# Mutating a minibinder against a Novosphingobium host attachment protein

The binder covered a surface made mostly of loops on a host attachment protein from an unclassified Novosphingobium. This patch combined the target's largely nonpolar N-terminus, a nearby loop bearing alanine and leucine, and a lysine from another loop.

Target sequence: MIVPNGTLIMVVDGARSALFRNTGPALAPELALIESADEPSPSTSALGTDRPGRRFESTGSSRGAYEGPDYHQQQENRFAREAAAQLNRIATDGTHKLILVADPTVLGTMRPHIATATHHLLICEIAKDYAGRPAREVAEMLRRHED

Starting minibinder, 94 residues: SLAKLEKKYKGKTFEEIADEAEKEADEINAGGKQPKLSEEERKKLRKEARKLARKLAKQPGITPGEAFVIILEFLAEAQNPELSKRVREKVAAQ

Predicted starting complex, target first:
Amino acid sequence: MIVPNGTLIMVVDGARSALFRNTGPALAPELALIESADEPSPSTSALGTDRPGRRFESTGSSRGAYEGPDYHQQQENRFAREAAAQLNRIATDGTHKLILVADPTVLGTMRPHIATATHHLLICEIAKDYAGRPAREVAEMLRRHED
Amino acid sequence: SLAKLEKKYKGKTFEEIADEAEKEADEINAGGKQPKLSEEERKKLRKEARKLARKLAKQPGITPGEAFVIILEFLAEAQNPELSKRVREKVAAQ
């Protein structure tokens, strides 16, 4: 695809985001990393108060803090909503085209939270998981992308 | 600014915008010291610029002003480094 100079590209998964800007020509994008964010992993900690439901495992009677699948999904949903809020804040300037790159699940969670004004700036939504990829790989994907 | 370009090219086809971009590139190049393209090279480049214009017309979200800038940068890059630099400077001043 063609990526106008100055276009902002947000790459998101359930735990990471990165914001790039195309500083190069539209036909040969060169992406500069502007900022990134990671959600801390709670894999080794007990969050005590964040239990998504009542359960008692049939194979054990010991009790402790429990991190269920619903807890991780809630964190991913919260991160996706925060990423959408960040995208809306970026769009308040109104002078840049936007591209959103995220896996289909994250896109689905983000869409209801993307403002109408932000949608006007979005030239593409790409349903691919490129979070954590270097700028060069994201740029090459954009160059080859066809809608 | 891009707003001025949008007003100037409103209602024009992207192929018409490619013709305007060629005129602008020629005007900028006239102030330079680099040799001009041969007539055959110019004809080939015009054909490529029109092909780019048709590709831009198929991509959602590309505005007339953006199409002008993209085609102008393409034309400059295809000719010489001095012209490419001057075009980028002029575009950046918008």
């Amino acid at each position: 695809m063609i990526v106008p100079n100055g276009t902002l590209i947000m790459v998101v998964d359930g735990a990471r985001s990165a914001l790039f800007r195309n500083t190069g020509p539209a036909l040969a994008p060169e992406l500069a990393l502007i900022e990134s964010a990671d959600e801390p992993s709670p894999s080794t900690s007990a969050l005590g108060t964040d239990r998504p439901g009542r359960r008692f495992e049939s194979t054990g009677s010991s009790r402790g803090a429990y991190e269920g699948p619903d807890y991780h999904q809630q964190q991913e949903n919260r991160f996706a909503r925060e990423a959408a809020a960040q995208l809306n804040r970026i769009a308040t300037d109104g002078t840049h085209k936007l591209i959103l790159v995220a896996d289909p699940t994250v896109l689905g969670t983000m869409r209801p939270h993307i403002a109408t004004a932000t949608h006007h700036l979005l030239i593409c939504e790409i349903a691919k998981d490129y979070a954590g990829r270097p700028a060069r790989e994201v740029a090459e994907m954009l160059r080859r992308h066809e809608d | 600014s891009l707003a001025k370009l949008e007003k100037k090219y409103k209602g024009k086809t992207f192929e018409e915008i490619a013709d305007e971009a060629e005129k602008e590139a020629d005007e900028i190049n006239a102030g330079g010291k680099q040799p001009k393209l041969s007539e055959e090279e110019r004809k080939k480049l015009r054909k490529e610029a029109r092909k780019l214009a048709r590709k831009l017309a198929k991509q959602p979200g590309i505005t007339p002003g953006e199409a002008f800038v993209i085609i102008l940068e393409f034309l400059a890059e295809a000719q010489n480094p001095e012209l490419s630099k001057r075009v980028r400077e002029k575009v950046a001043a918008q």

At the start, binder helices 3 and 4 and the loop between them lay against target Met1, Ile2, Pro4, Ala26, Leu27 and Lys97. All structures and binding outcomes here were computed, and none was measured. Each design was made from, and compared with, the best one so far, called the parent. Residues belong to the binder unless marked as the target's.

## 1. p.Val91Tyr

Val91, in helix 5, had no steady contact with the target. The design was predicted to bind more tightly and became the parent. Tyr91 made no lasting contact either, but Glu73 now packed against target Pro25 and hydrogen-bonded to the backbone of target Ala26, while Arg88 reached target Asn5. The larger ring may have acted indirectly, by adjusting how the helices sat.

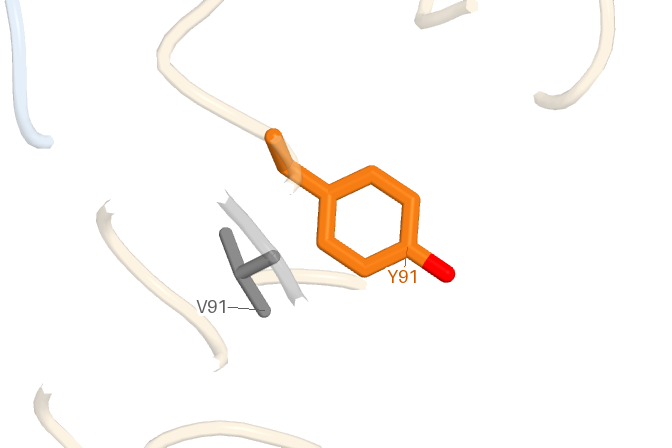
The site of p.Val91Tyr, with the old side chain gray and the new one orange; target residues, blue in close-ups, were too distant to draw. Dashes in these pictures mark polar contacts in a single prediction; only those that persist from model to model count as bonds in the text.

## 2. p.Gln59Lys + p.Glu66Gln + p.Glu73Asp

Loop residue Gln59 touched target Met1 and Ile2, hydrogen-bonding to the latter's backbone. In helix 4, Glu66 lay against target Lys97 and Glu73 held target Pro25 and Ala26. The mutations were predicted to impair binding severely. No reliable pose emerged, perhaps because several polar contacts were disturbed at once.

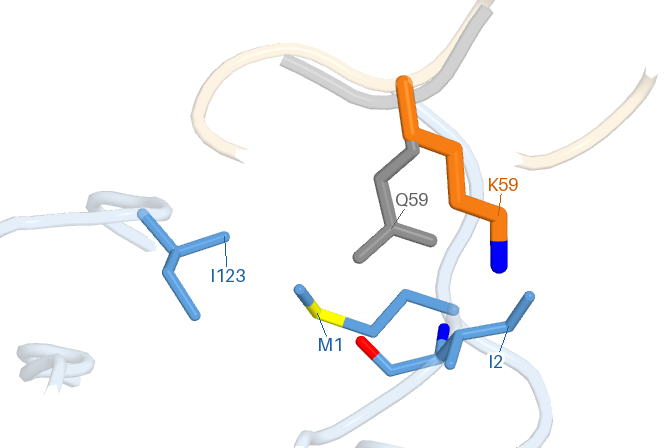
The p.Gln59Lys mutation overlaid on the parent's pose, with target Met1, Ile2 and Ile123.

## 3. p.Ile70Leu + p.Arg88Ala + p.Gln94Thr

Ile70 in helix 4 contacted target Ile2 and Ala26, Arg88 in helix 5 covered target Asn5, Gly24 and Pro25, and terminal Gln94 grazed target Thr95 and His96. This design was predicted to bind far more weakly and could not be placed with confidence. Alanine may have left a gap at position 88, though its effect was not isolated.

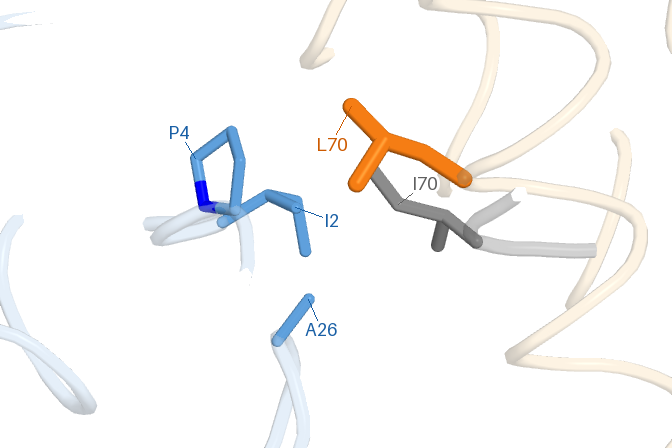
The p.Ile70Leu mutation beside target Ile2, Pro4 and Ala26.

## 4. p.Lys55Phe + p.Arg88Met + p.Ala93Gln

Lys55 in helix 3 leaned on target Ile2, Arg88 covered target Asn5, Gly24 and Pro25, and Ala93 in the tail had no stable partner. The combination was predicted to improve binding and was carried forward.

Phe55 and Met88 kept their predecessors' contacts. Gln93 met target Asn5 and Gly6, with a backbone hydrogen bond to the former, while Leu56 and Gln59 lost hold of target Ile2. Nonpolar side chains plausibly suited these uncharged surfaces, but the newly engaged tail could equally explain the gain.

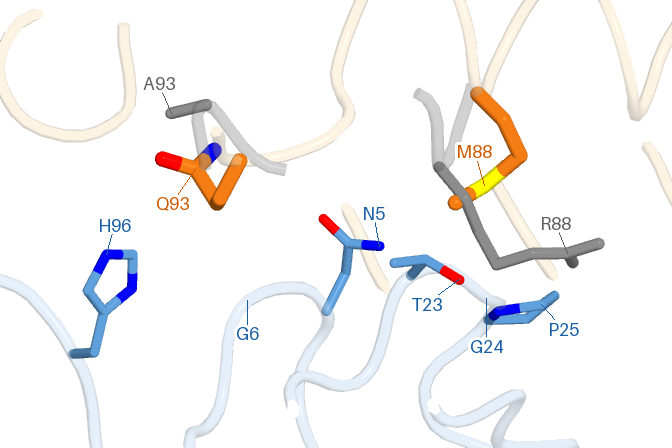
The p.Arg88Met + p.Ala93Gln mutations, with the old binder overlaid on the new pose, near target Asn5, Gly6, Thr23, Gly24, Pro25 and His96.

## 5. p.Leu52Phe + p.Phe55Trp + p.Glu66Arg

In helix 3, Leu52 touched target Leu27 and Phe55 touched target Ile2. Glu66 formed a salt bridge with target Lys97. Much weaker binding was predicted, with no dependable pose. Arginine facing lysine probably replaced attraction with repulsion, and the bulkier rings may also have crowded the interface.

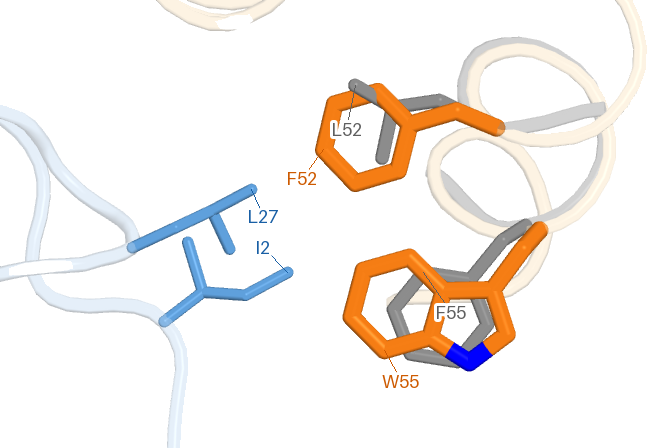
The p.Leu52Phe + p.Phe55Trp mutations overlaid on the parent's pose, with target Ile2 and Leu27.

## 6. p.Met88Asn

Met88 lay across target Asn5, Gly24 and Pro25. Predicted binding was essentially unchanged, and the parent stayed. Asn88 gave up that packing for a hydrogen bond to the backbone of target Thr23, apparently an even trade.

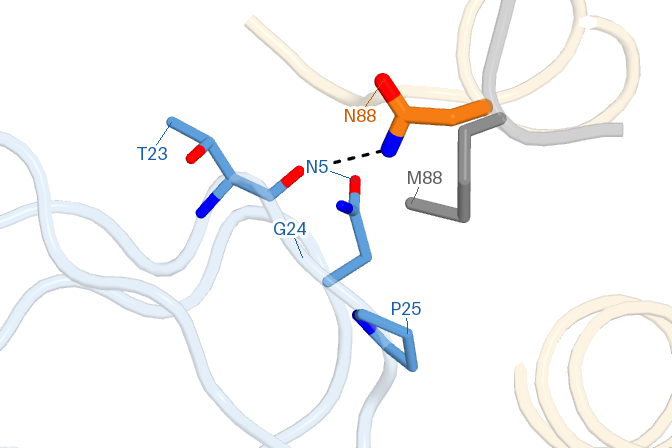
The p.Met88Asn mutation beside target Asn5, Thr23, Gly24 and Pro25.

## 7. p.Met88Arg

The original arginine replaced Met88 over target Asn5, Gly24 and Pro25. The reversion was predicted to impair binding greatly, leaving no trustworthy pose. Arginine had packed here earlier, so its fit may have depended on the surroundings, which now included Phe55 and Gln93. The contacts did not explain the difference.

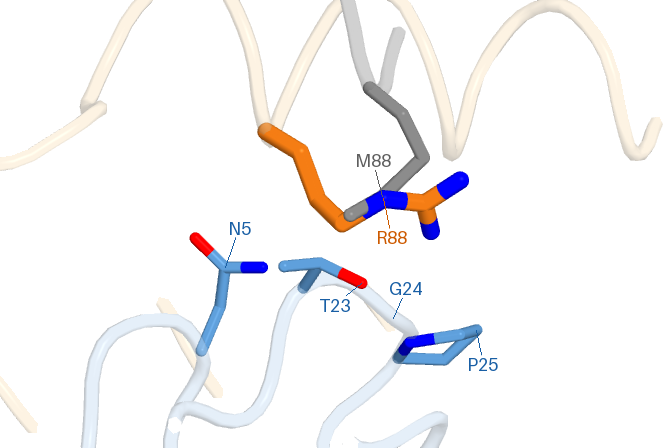
The p.Met88Arg mutation beside target Asn5, Thr23, Gly24 and Pro25.

## 8. p.Gly61Trp + p.Glu77Trp

Gly61, in the loop before helix 4, made a backbone hydrogen bond to target Lys97. Glu77 in helix 4 had no consistent target contact. The pair was predicted to improve binding, and both mutations were kept.

Trp61 preserved the hydrogen bond and spread over target Ile2, Pro4 and Ile123, whereas Trp77 stayed unengaged. Covering a hydrophobic patch that glycine could not reach seemed the likelier cause, although neither mutation was tried alone.

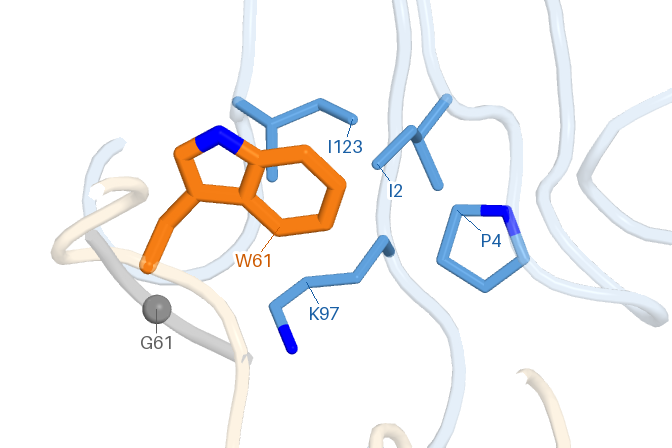
The p.Gly61Trp mutation among target Ile2, Pro4, Lys97 and Ile123.

## 9. p.Gln93Ser

Gln93 touched target Gly6 and made a backbone hydrogen bond to target Asn5. The design was predicted to bind about as tightly as the parent and was not adopted. Ser93 kept only the hydrogen bond, which presumably needed no long side chain. Elsewhere, Leu56, Phe74 and Met88 gained contact with target Ile2, Leu27 and Asn5, respectively.

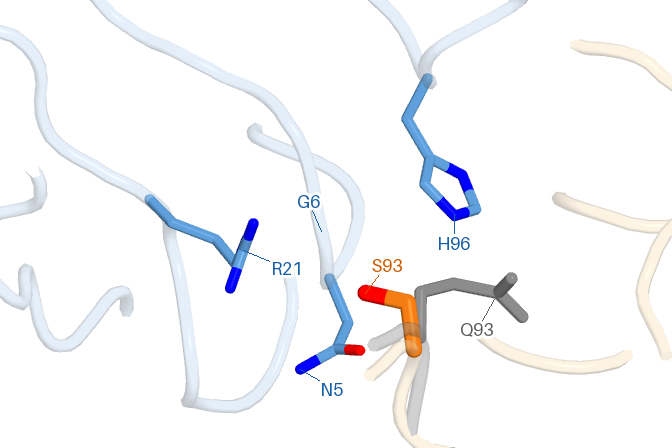
The p.Gln93Ser mutation near target Asn5, Gly6, Arg21 and His96.

## 10. p.Glu73Lys

Glu73 rested on target Pro25 and hydrogen-bonded to the backbone of target Ala26. With lysine, the binder was predicted to bind far more weakly, and its placement became uncertain. A carboxylate can accept a hydrogen bond from a backbone NH, while lysine's charged amine cannot, so an anchor was probably lost.

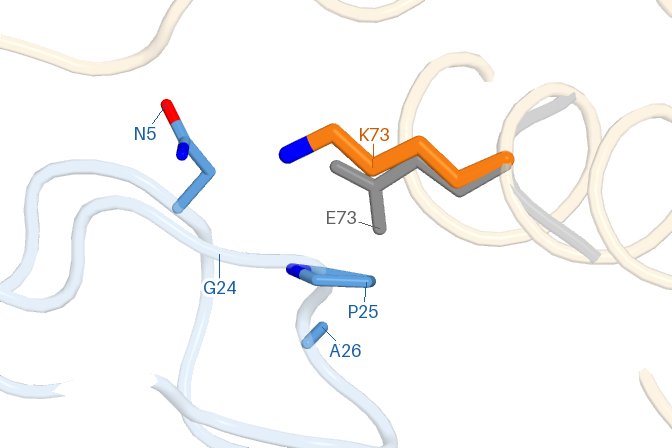
The p.Glu73Lys mutation overlaid on the parent's pose, with target Asn5, Gly24, Pro25 and Ala26.

## 11. p.Glu66Gln

Glu66 packed against target Lys97 in a salt bridge. Its neutral counterpart was predicted to impair binding. Gln66 only brushed target Pro4 and Lys97, and backbone hydrogen bonds from Trp61 to target Lys97 and from Gln94 to target Arg21 disappeared. Because glutamine nearly matches glutamate in size, the missing charge was the likely cause.

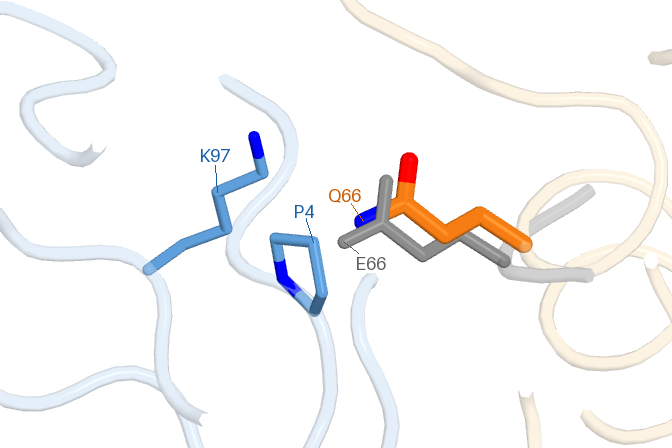
The p.Glu66Gln mutation beside target Pro4 and Lys97.

## 12. p.Ile70Thr

Ile70 sat against target Ala26. The threonine design was predicted to bind more tightly and became the parent. Thr70 kept that contact, while Leu56 gained target Ile2, Glu66 gained target Pro4 and Phe74 gained target Leu27. Gln94 lost its backbone hydrogen bond to target Arg21. A smaller side chain, still beta-branched, may have let its neighbours settle closer.

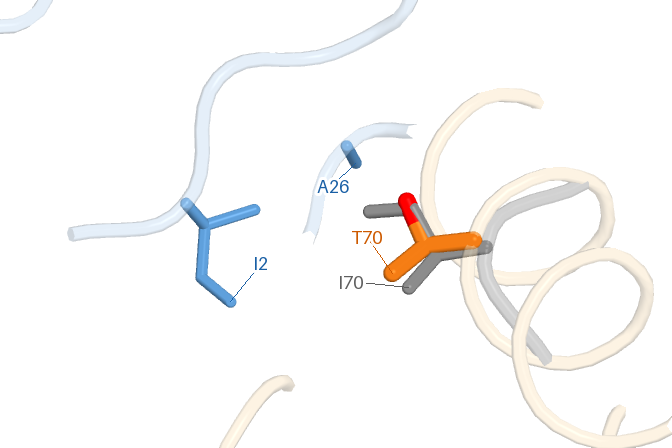
The p.Ile70Thr mutation beside target Ile2 and Ala26.

## 13. p.Leu52Asn + p.Glu73Val

Leu52 skimmed target Leu27, and Glu73 held target Pro25 and Ala26. A large loss of binding was predicted, without a credible pose. Valine's side chain cannot hydrogen-bond to the target backbone, a likely factor, though polar Asn52 may have contributed.

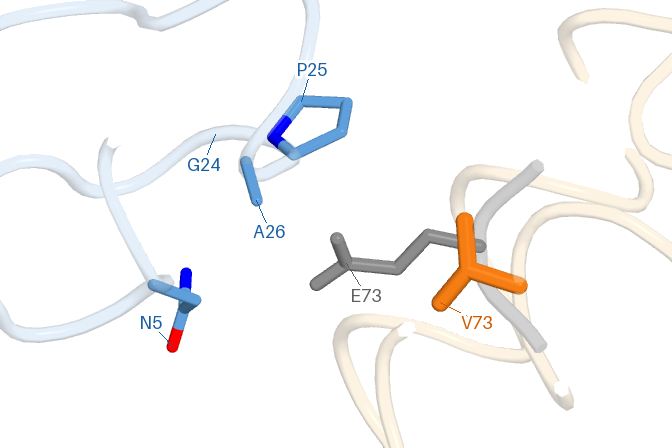
The p.Glu73Val mutation overlaid on the parent's pose, with target Asn5, Gly24, Pro25 and Ala26.

## 14. p.Trp61Tyr + p.Glu73Thr

Trp61 covered target Ile2, Pro4, Lys97 and Ile123, while Glu73 engaged target Pro25 and Ala26. The design was predicted to bind much more weakly, in a different pose. Tyr61 grazed target Thr116 and His120, and Thr73 hydrogen-bonded to target Lys97. Shrinking both side chains apparently left too little to hold the earlier orientation.

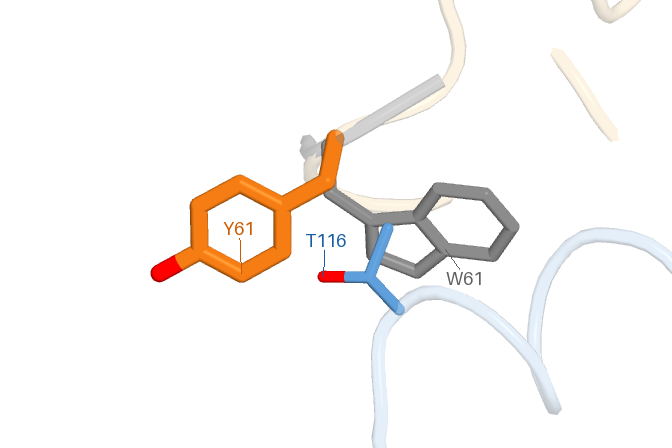
The p.Trp61Tyr mutation, with the old binder overlaid on the new pose, near target Thr116.

## 15. p.Leu56Val + p.Glu66Gly + p.Glu73Gln

Leu56 in helix 3 touched target Ile2, Glu66 engaged target Pro4 and Lys97, and Glu73 held target Pro25 and Ala26. Together the mutations were predicted to impair binding sharply, and no convincing pose remained. Glycine removed the salt-bridging group and may have loosened helix 4, but the individual effects could not be separated.

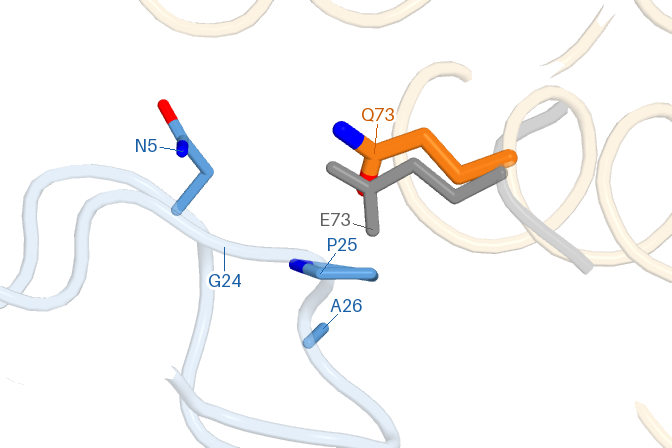
The p.Glu73Gln mutation overlaid on the parent's pose, with target Asn5, Gly24, Pro25 and Ala26.

## 16. p.Leu52Ile

Leu52 made only glancing contact with target Leu27. The isoleucine design was predicted to bind more weakly. Ile52 touched the same residue just as lightly, so the contacts offered no explanation.

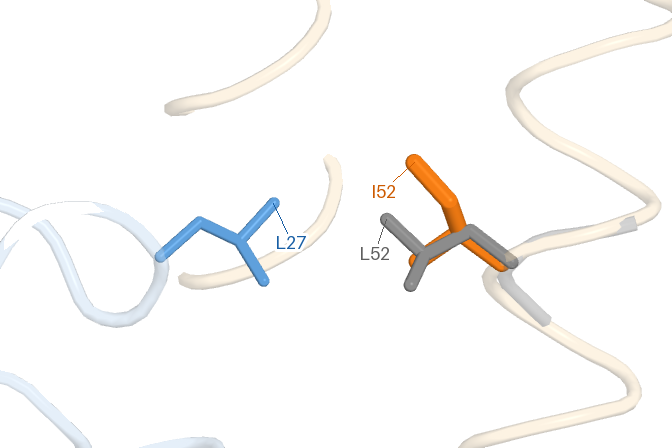
The p.Leu52Ile mutation beside target Leu27.

## 17. p.Glu73Leu

Glu73 combined packing against target Pro25 with its hydrogen bond to target Ala26. Leucine was predicted to impair binding severely. The binder shifted to another pose, where Leu73 found no steady partner. Similar bulk without a hydrogen-bond acceptor seemed insufficient here.

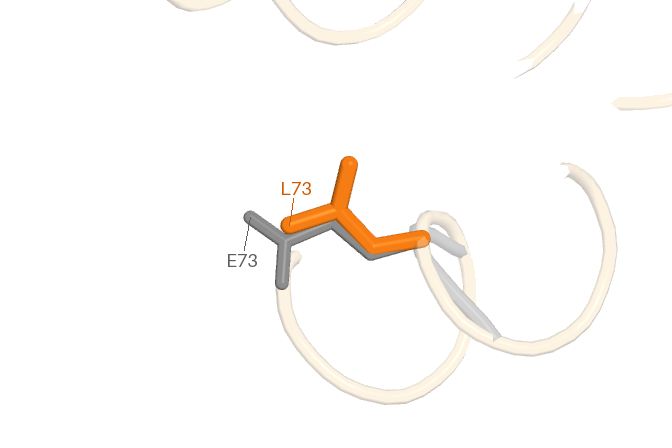
The p.Glu73Leu mutation, with the old binder overlaid on the new pose and no target residue close enough to draw.

## 18. p.Glu66Lys

Glu66 touched target Pro4 and paired with the charge of target Lys97. The design was predicted to bind far more weakly and had no well-defined pose. Repulsion between the lysines was the probable reason, consistent with the milder penalty for neutral glutamine.

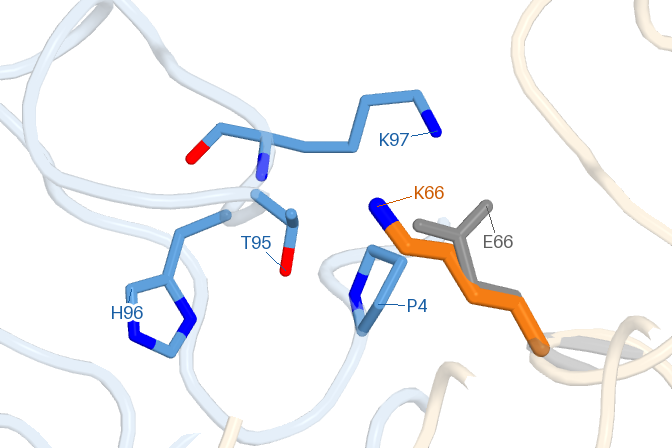
The p.Glu66Lys mutation overlaid on the parent's pose, with target Pro4, Thr95, His96 and Lys97.

## The final design and what the predictions favored

Design 12 was the best overall, carrying p.Lys55Phe + p.Gly61Trp + p.Ile70Thr + p.Glu77Trp + p.Arg88Met + p.Val91Tyr + p.Ala93Gln. It was predicted to bind far more tightly than the starting binder, with a confidently modelled interface.

Final sequence: SLAKLEKKYKGKTFEEIADEAEKEADEINAGGKQPKLSEEERKKLRKEARKLARFLAKQPWITPGEAFVTILEFLAWAQNPELSKRVMEKYAQQ

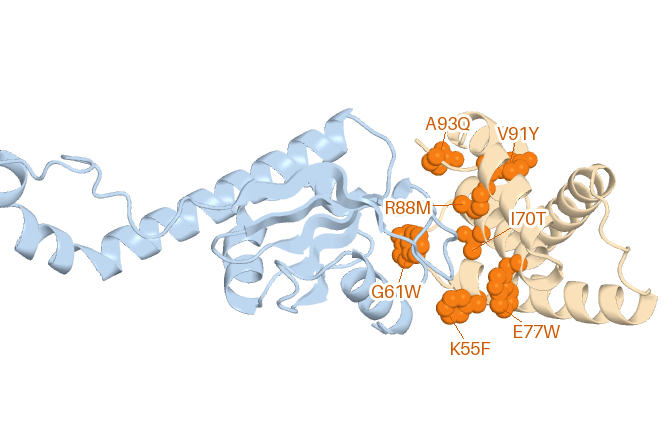
The final complex, with the target pale blue, the binder pale orange and side chains differing from the start as orange spheres.

The predictions favored glutamates at positions 66 and 73 of helix 4. Glu66 paired with target Lys97, and Glu73 packed against target Pro25 while hydrogen-bonding to the backbone of target Ala26. Every design that replaced either was predicted to bind more weakly, although aspartate and glutamine at 73 were tried only alongside other mutations. Between the glutamates, threonine was favored over isoleucine at 70, facing target Ala26.

Around them, the favored interface was hydrophobic: Trp61 over target Ile2, Pro4 and Ile123, Phe55 and Leu56 against target Ile2, and Phe74 against target Leu27. Position 88 accepted uncharged methionine or asparagine. The tail made backbone hydrogen bonds, from glutamine or serine at 93 to target Asn5 and from Gln94 to target His96. The predictions argued against neutralizing or reversing either glutamate's charge, putting isoleucine at 52, or restoring arginine at 88 once Phe55 and Gln93 were present.